# Side-chain changes in a helical minibinder against an HxlR-family regulator

This site asks a binder to satisfy long, charged side chains while also covering the nonpolar surface between them. The target, an HxlR-family DNA-binding transcriptional regulator from Rosenbergiella, presents arginines and lysines alongside aromatic rings, valines and prolines. All structures here are computed, and every effect on binding is a prediction drawn from them.

Target sequence: MDIIKSSRYHTYDRAACAVEATLELISGKGKGLILFYLANEPLRFNELEKRFYPISARTLTKQLRELEYFGLILREVSAETPPKVEYSLTMAGRSLKPLIDQLERWGNEHAITLITNARNQERR

Starting binder, 68 residues: GLEEIYEDADRKFEAFEKELEAINEMAKKGGDKKVVEAKYKDLDDRKDRALVNFESKLDEYYEEQAAQ

Computed backbone of the complex, before any changes:
Amino acid sequence: MDIIKSSRYHTYDRAACAVEATLELISGKGKGLILFYLANEPLRFNELEKRFYPISARTLTKQLRELEYFGLILREVSAETPPKVEYSLTMAGRSLKPLIDQLERWGNEHAITLITNARNQERR
Amino acid sequence: GLEEIYEDADRKFEAFEKELEAINEMAKKGGDKKVVEAKYKDLDDRKDRALVNFESKLDEYYEEQAAQ
């Protein structure tokens, strides 16, 4: 076995693990979309809920708590009456903005068309 | 337990969604702007209180689990 191939193969495996780790932080159940919206401005829970229709409060809260747990968003509760819960990106969360922007670009250029074509074929 | 906390939140927020739909229909049918706006504000305030209460119950639950 070529030691260079073994070294490249090992590096490839490590790179794949890092990609999977990133996807675990930001994929599924609206996490990527939460980060996308919060990159523009801080938002209240009710504002996020409106943007995500249909999504349950249970699901949205779970996603927000996971993003907060991993340090990607900050949750702040105002002193107002009633108190308002507002979310924003942390420094770590903001560092994902270039990645989110590229995902949006790729989605606009490719993903929407691919999904639409597959769905139209299925309807036939 | 945890599932009961979630079920309570589900019921409350599903009811809030139905209220929102009703207010939206009132606005669409030309309802008084002041009345519609007041209804949105009241709903929004009640959702904020329900959210904070829901999150407090979750925090309490997980604090109890961590203290075992």

Each mutant is compared with the parent, the best design so far. Changes always refer to binder residues.

## The helix 2 face

The D48Y/E55I/L58Y mutant should bind far less avidly than the parent. In the parent, D48 pairs with target R44, E55 with target R75, and L58 rests against target R65. Removing both carboxylates plausibly costs charge complementarity, but the mutant has no reliable modelled placement, and no single change can be blamed.

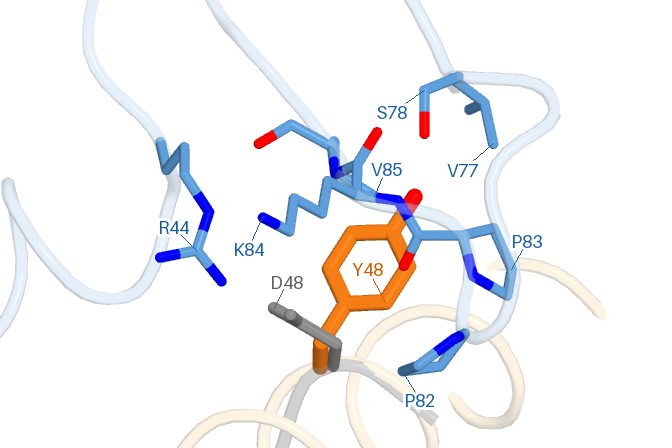
D48Y overlaid on the parent's pose near target R44, P82 and P83, with the old side chain gray, the new one orange and target residues blue. Each close-up shows one of several predicted models, with close polar atoms joined by dashes; the text follows the consensus of the predictions, so the two can differ.

For L51Q, the prediction is an improvement in affinity. Glutamine keeps the leucine's contacts with target F45 and V85 and adds a hydrogen bond to target T61. Its methylenes apparently serve the nonpolar part of this spot while its amide serves the hydroxyl. Binder D44 also gains a salt bridge to target K50. This mutant becomes the parent.

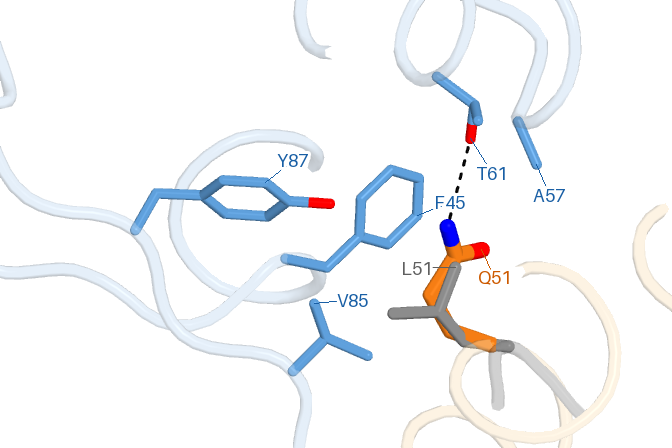
L51Q with target F45, T61 and V85.

## Contacts across both helices

Carrying E3N, F13L and E55G, the binder is predicted to be severely impaired. On helix 1, E3 pairs with target R58 and F13 touches target A57; on helix 2, E55 bridges target R65 and R75. The mutant cannot be placed with confidence. Lost charges, a lost ring and glycine's poor helix propensity could all contribute.

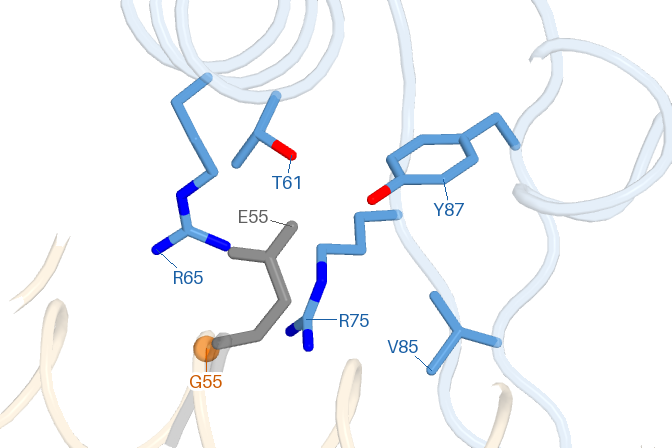
E55G with target R65, R75 and Y87.

If Y6F, D44E and D59L are applied, modelled binding drops sharply. The parent's Y6 lies against target R58 and K62, D44 engages target R44, N46 and K50, and D59 pairs with target R65 and R75. No dependable binding geometry emerges. Glutamate may overreach, and leucine cannot form salt bridges.

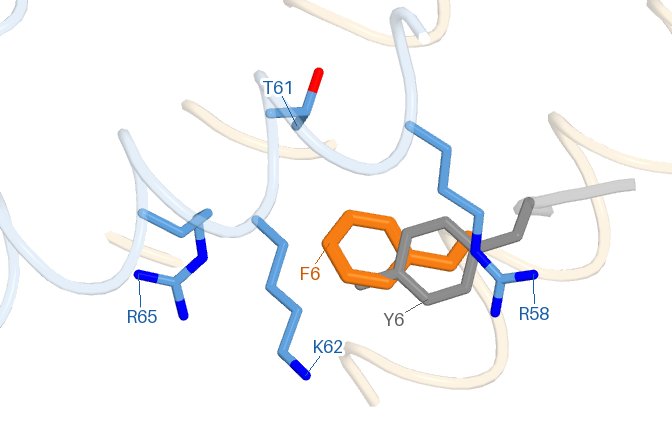
Y6F with target R58 and K62.

D48L with L58K seems to hurt predicted binding badly. Leucine cannot reproduce the bonds from D48 to target R44 and N46, and lysine brings positive charge to a position facing target R65. Either could matter, though the mutant's position on the target is uncertain.

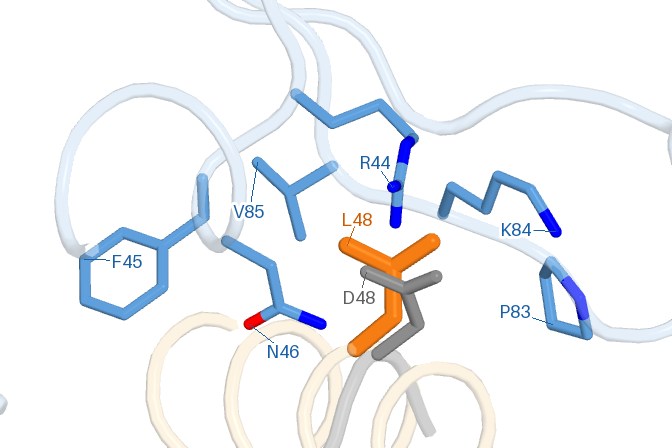
D48L overlaid on the parent's pose, with target R44 and N46.

## Helix 1 and the target surface around R58

The F13Y mutant should bind about as well as the parent. Both rings touch target A57, and the added hydroxyl finds no partner. The parent is retained.

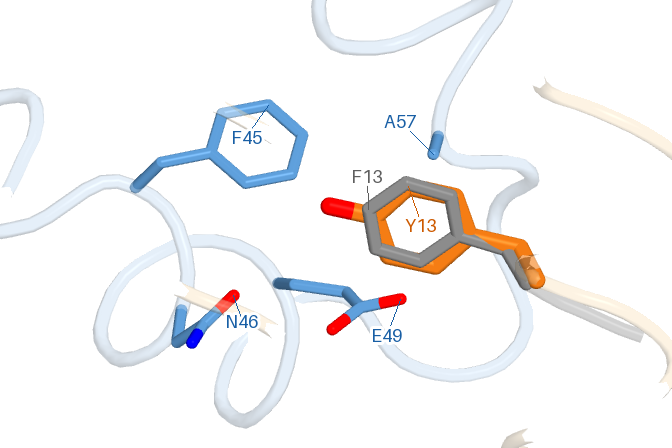
F13Y with target F45, E49 and A57.

Predicted affinity for Y6F shows no real departure from the parent. The ring still lies against target R58 and K62 and now also touches target I3, so the hydroxyl appears dispensable. The change is not kept, but its neutrality points to D44E, D59L or both as the source of the earlier triple mutant's loss.

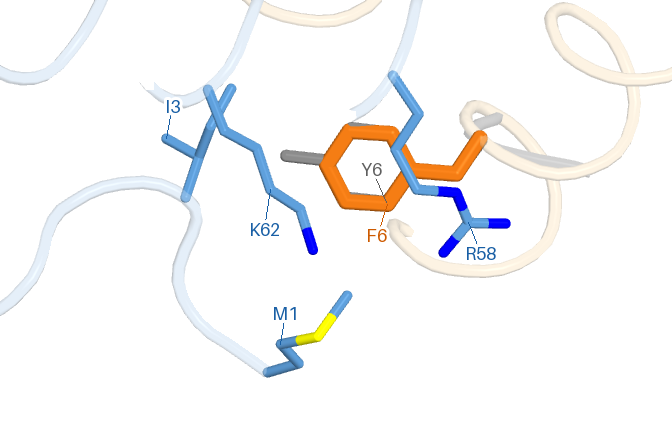
Y6F with target I3, R58 and K62.

With E3M and D10S, the binder is greatly weakened in the model. Both original carboxylates form salt bridges with target R58, whereas methionine makes no lasting contact and serine only grazes the arginine. This suggests that R58 needs an acidic partner, without showing which matters more.

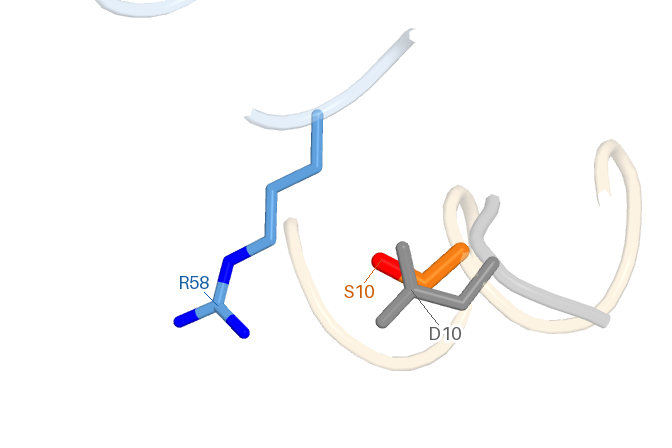
D10S with target R58.

## Helix 2 along the target's strands and loop

Applying D48L, V52D and L58N sends predicted binding steeply down. The parent's V52 nestles among target V77, P83, K84 and V85, a largely nonpolar setting ill suited to aspartate. The other changes remove the polar partner of target R44 and the leucine beside target R65. The model settles on no trustworthy arrangement, leaving the cause open.

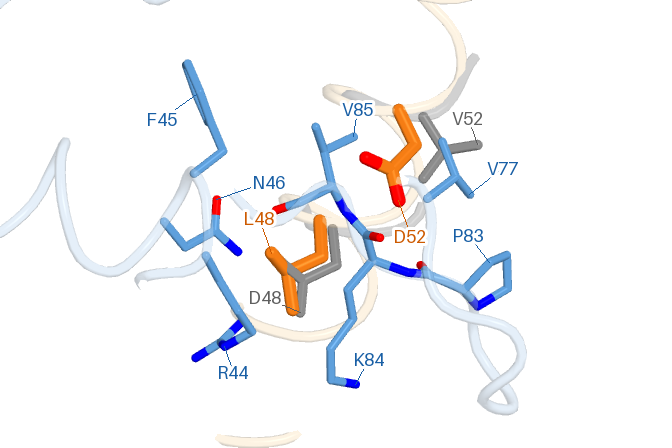
D48L and V52D overlaid on the parent's pose, with target R44, V77, P83 and V85.

V52K alone appears very damaging to modelled binding. Lysine still touches target V77, P83 and V85 but loses contact with target K84. A long, charged chain probably fits this patch less well than compact valine, and K84 may repel it.

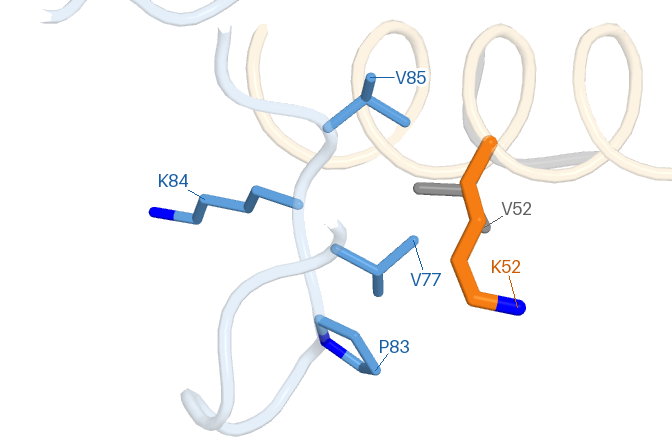
V52K with target V77, P83, K84 and V85.

The K47R/Q51H mutant is expected to bind much more weakly than the parent. Arginine preserves the salt bridge to target E49 but loses the lysine's contact with target N46. Histidine hydrogen-bonds to target Y87 instead of T61, and binder V52 loses contact with target V85. The rigid ring may disturb the local fit, although its effect is not separated from that of K47R.

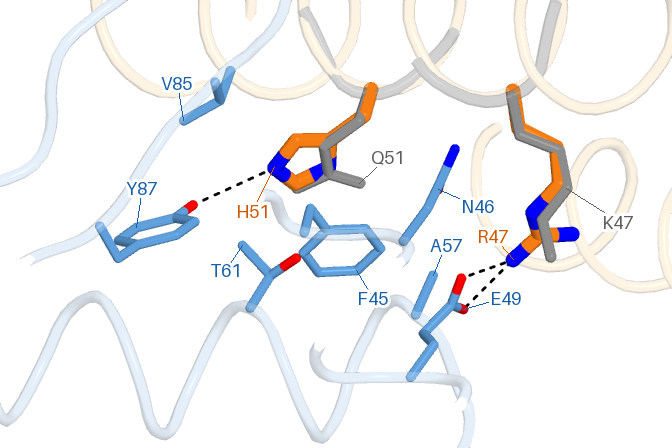
Q51H and K47R with target E49, T61, V85 and Y87.

## The middle of the interface and its flanks

Together, F13Y, D48S and E55V give an improvement in computed affinity. Y13 now reaches target F45 and E49 as well as A57. S48 gives up the salt bridge but hydrogen-bonds to target R44 and N46. V55 touches target R75, without the glutamate's salt bridges or its hydrogen bond to target Y87.

Elsewhere, binder Y62 meets target R65, and binder E17 exchanges an unfavorable closeness to target E49 for a hydrogen bond with target Y53. F13Y was neutral alone, so the gain presumably involves the other changes or the combination. Evidently neither 48 nor 55 has to be acidic. This mutant becomes the parent.

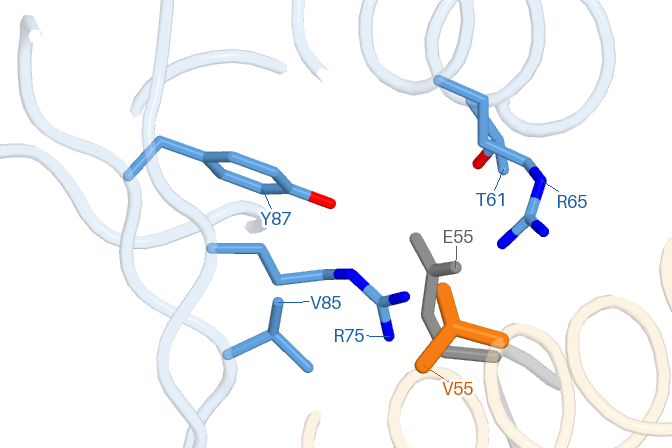
E55V with target R65, R75 and Y87.

Carrying Y13L, the binder suffers a large predicted loss. The parent's ring spans target F45, E49 and A57, whereas the leucine mutant has no convincing docked position. Since phenylalanine and tyrosine performed alike earlier, the aromatic ring is probably what counts.

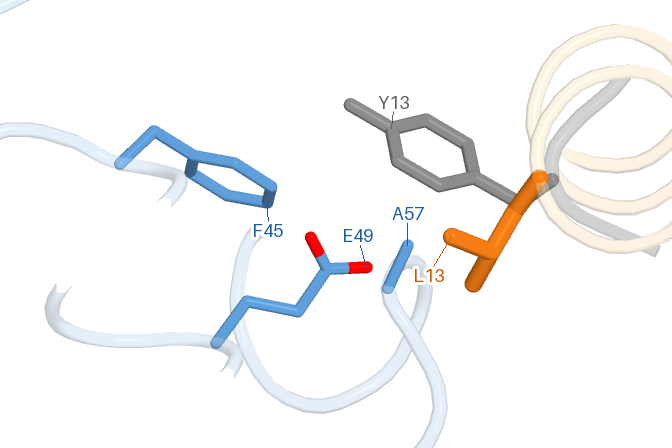
Y13L with target F45, E49 and A57.

If S48Y and F54M are introduced, expected binding falls considerably. Y48 hydrogen-bonds to the backbone of target P83 and V85, but the serine's hydrogen bonds to target R44 and N46 disappear, as does the salt bridge from binder D44 to R44. M54 keeps the phenylalanine's contact with target T61 but not R58. Tyrosine's bulk may disrupt the polar network, though the methionine could share responsibility.

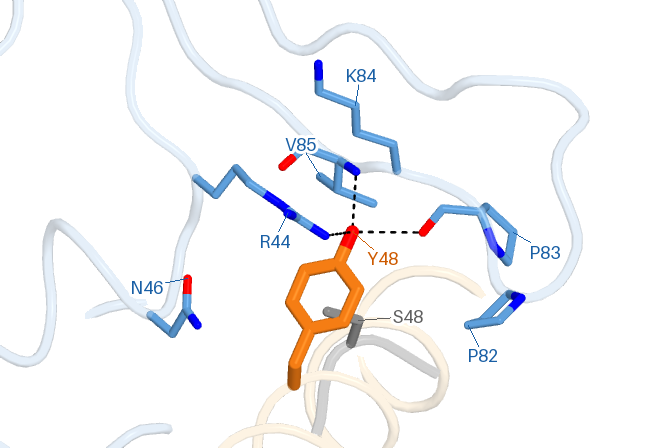
S48Y with target R44, N46, P83 and V85.

## Helix 1 and the neighborhood of target T61

The combination Y6E/E7W/E17M looks strongly detrimental to predicted binding. E6 forms a salt bridge with target R58 but loses the tyrosine's contact with target K62, and binder E3 loses its own bridge to R58. W7 makes no persistent contact where glutamate brushed R58, and M17 touches target Y53 without the former hydrogen bond. The new acid may merely displace an existing one while sacrificing a useful ring.

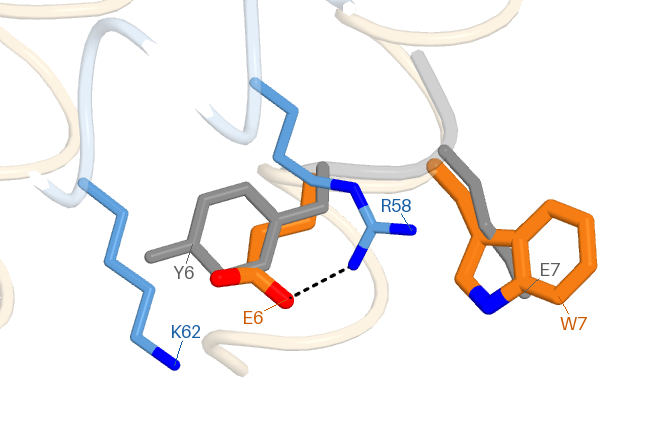
Y6E and E7W with target R58 and K62.

The E17N/F54L mutant should bind more avidly than the parent. N17 drops the hydrogen bond to target Y53, and L54 touches target T61 but no longer R58. Binder S48 also loses its bond to target N46, so the contacts do not explain the gain. Less negative charge near target E49 or an easier fit for leucine are possibilities. This mutant becomes the parent.

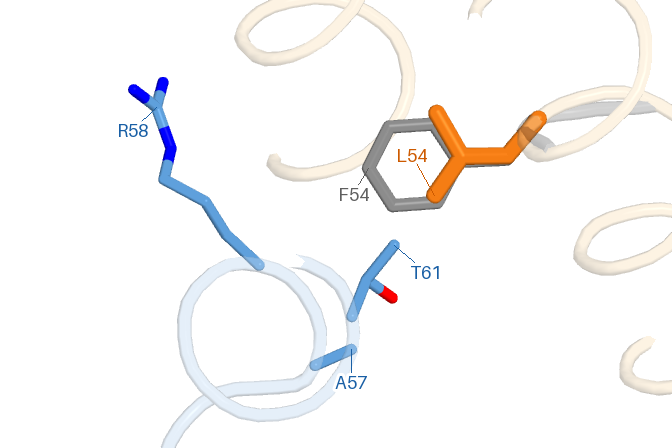
F54L with target A57, R58 and T61.

L2M seems not to matter for predicted binding. Neither side chain keeps a stable contact with the target from this end of helix 1, although binder Y6 gains contact with target T61. The parent is retained.

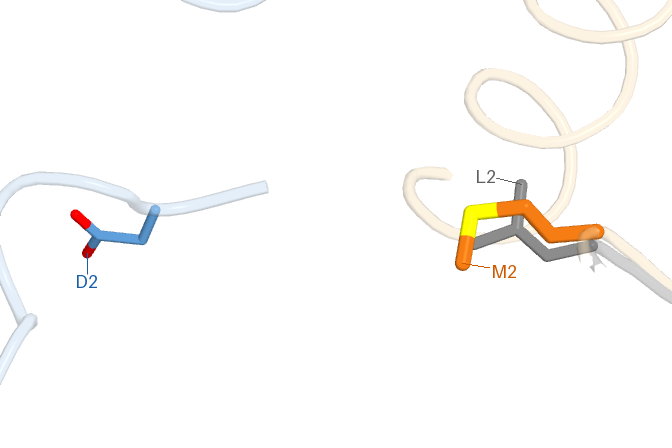
L2M with target D2.

## The interface as a whole

The best design carries F13Y, E17N, D48S, L51Q, F54L and E55V. It is predicted to bind far better than the starting binder, with a confidently modelled interface.

Final sequence: GLEEIYEDADRKYEAFNKELEAINEMAKKGGDKKVVEAKYKDLDDRKSRAQVNLVSKLDEYYEEQAAQ

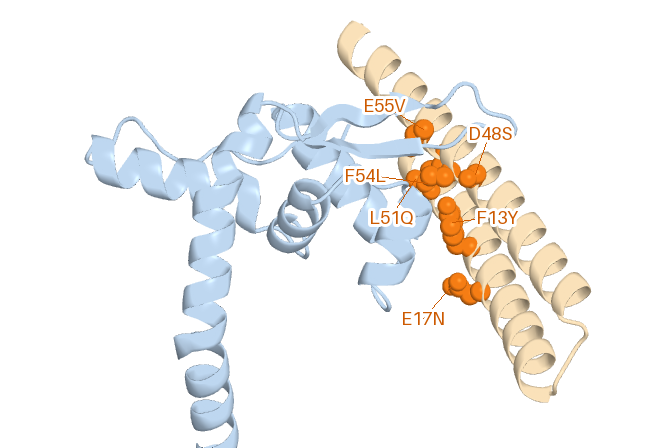
The final complex, with the target pale blue, the binder pale orange and side chains that differ from the start as orange spheres.

The predictions favor acidic partners for the target's arginines: binder E3 and D10 for R58, D44 for R44, and D59 for R65 and R75. Binder K47 complements target E49. These preferences rest on contacts and combined changes, so they are less certain than those tested singly.

Single changes support an aromatic ring at binder position 13, a compact nonpolar residue at 52, and glutamine at 51, where it covers target F45 and V85 while bonding to T61. Position 6 accepts either tyrosine or phenylalanine. Combined changes suggest a small polar residue at 48 and accommodate asparagine at 17, leucine at 54 and valine at 55, with binder L58 and Y62 lying against target R65.

The models argue against leucine at 13 and charge at 52 and, more tentatively, against large or hydrophobic residues at 48 and stripping the acids from around target R58. Additional salt bridges or hydrogen bonds do not by themselves ensure better predicted binding.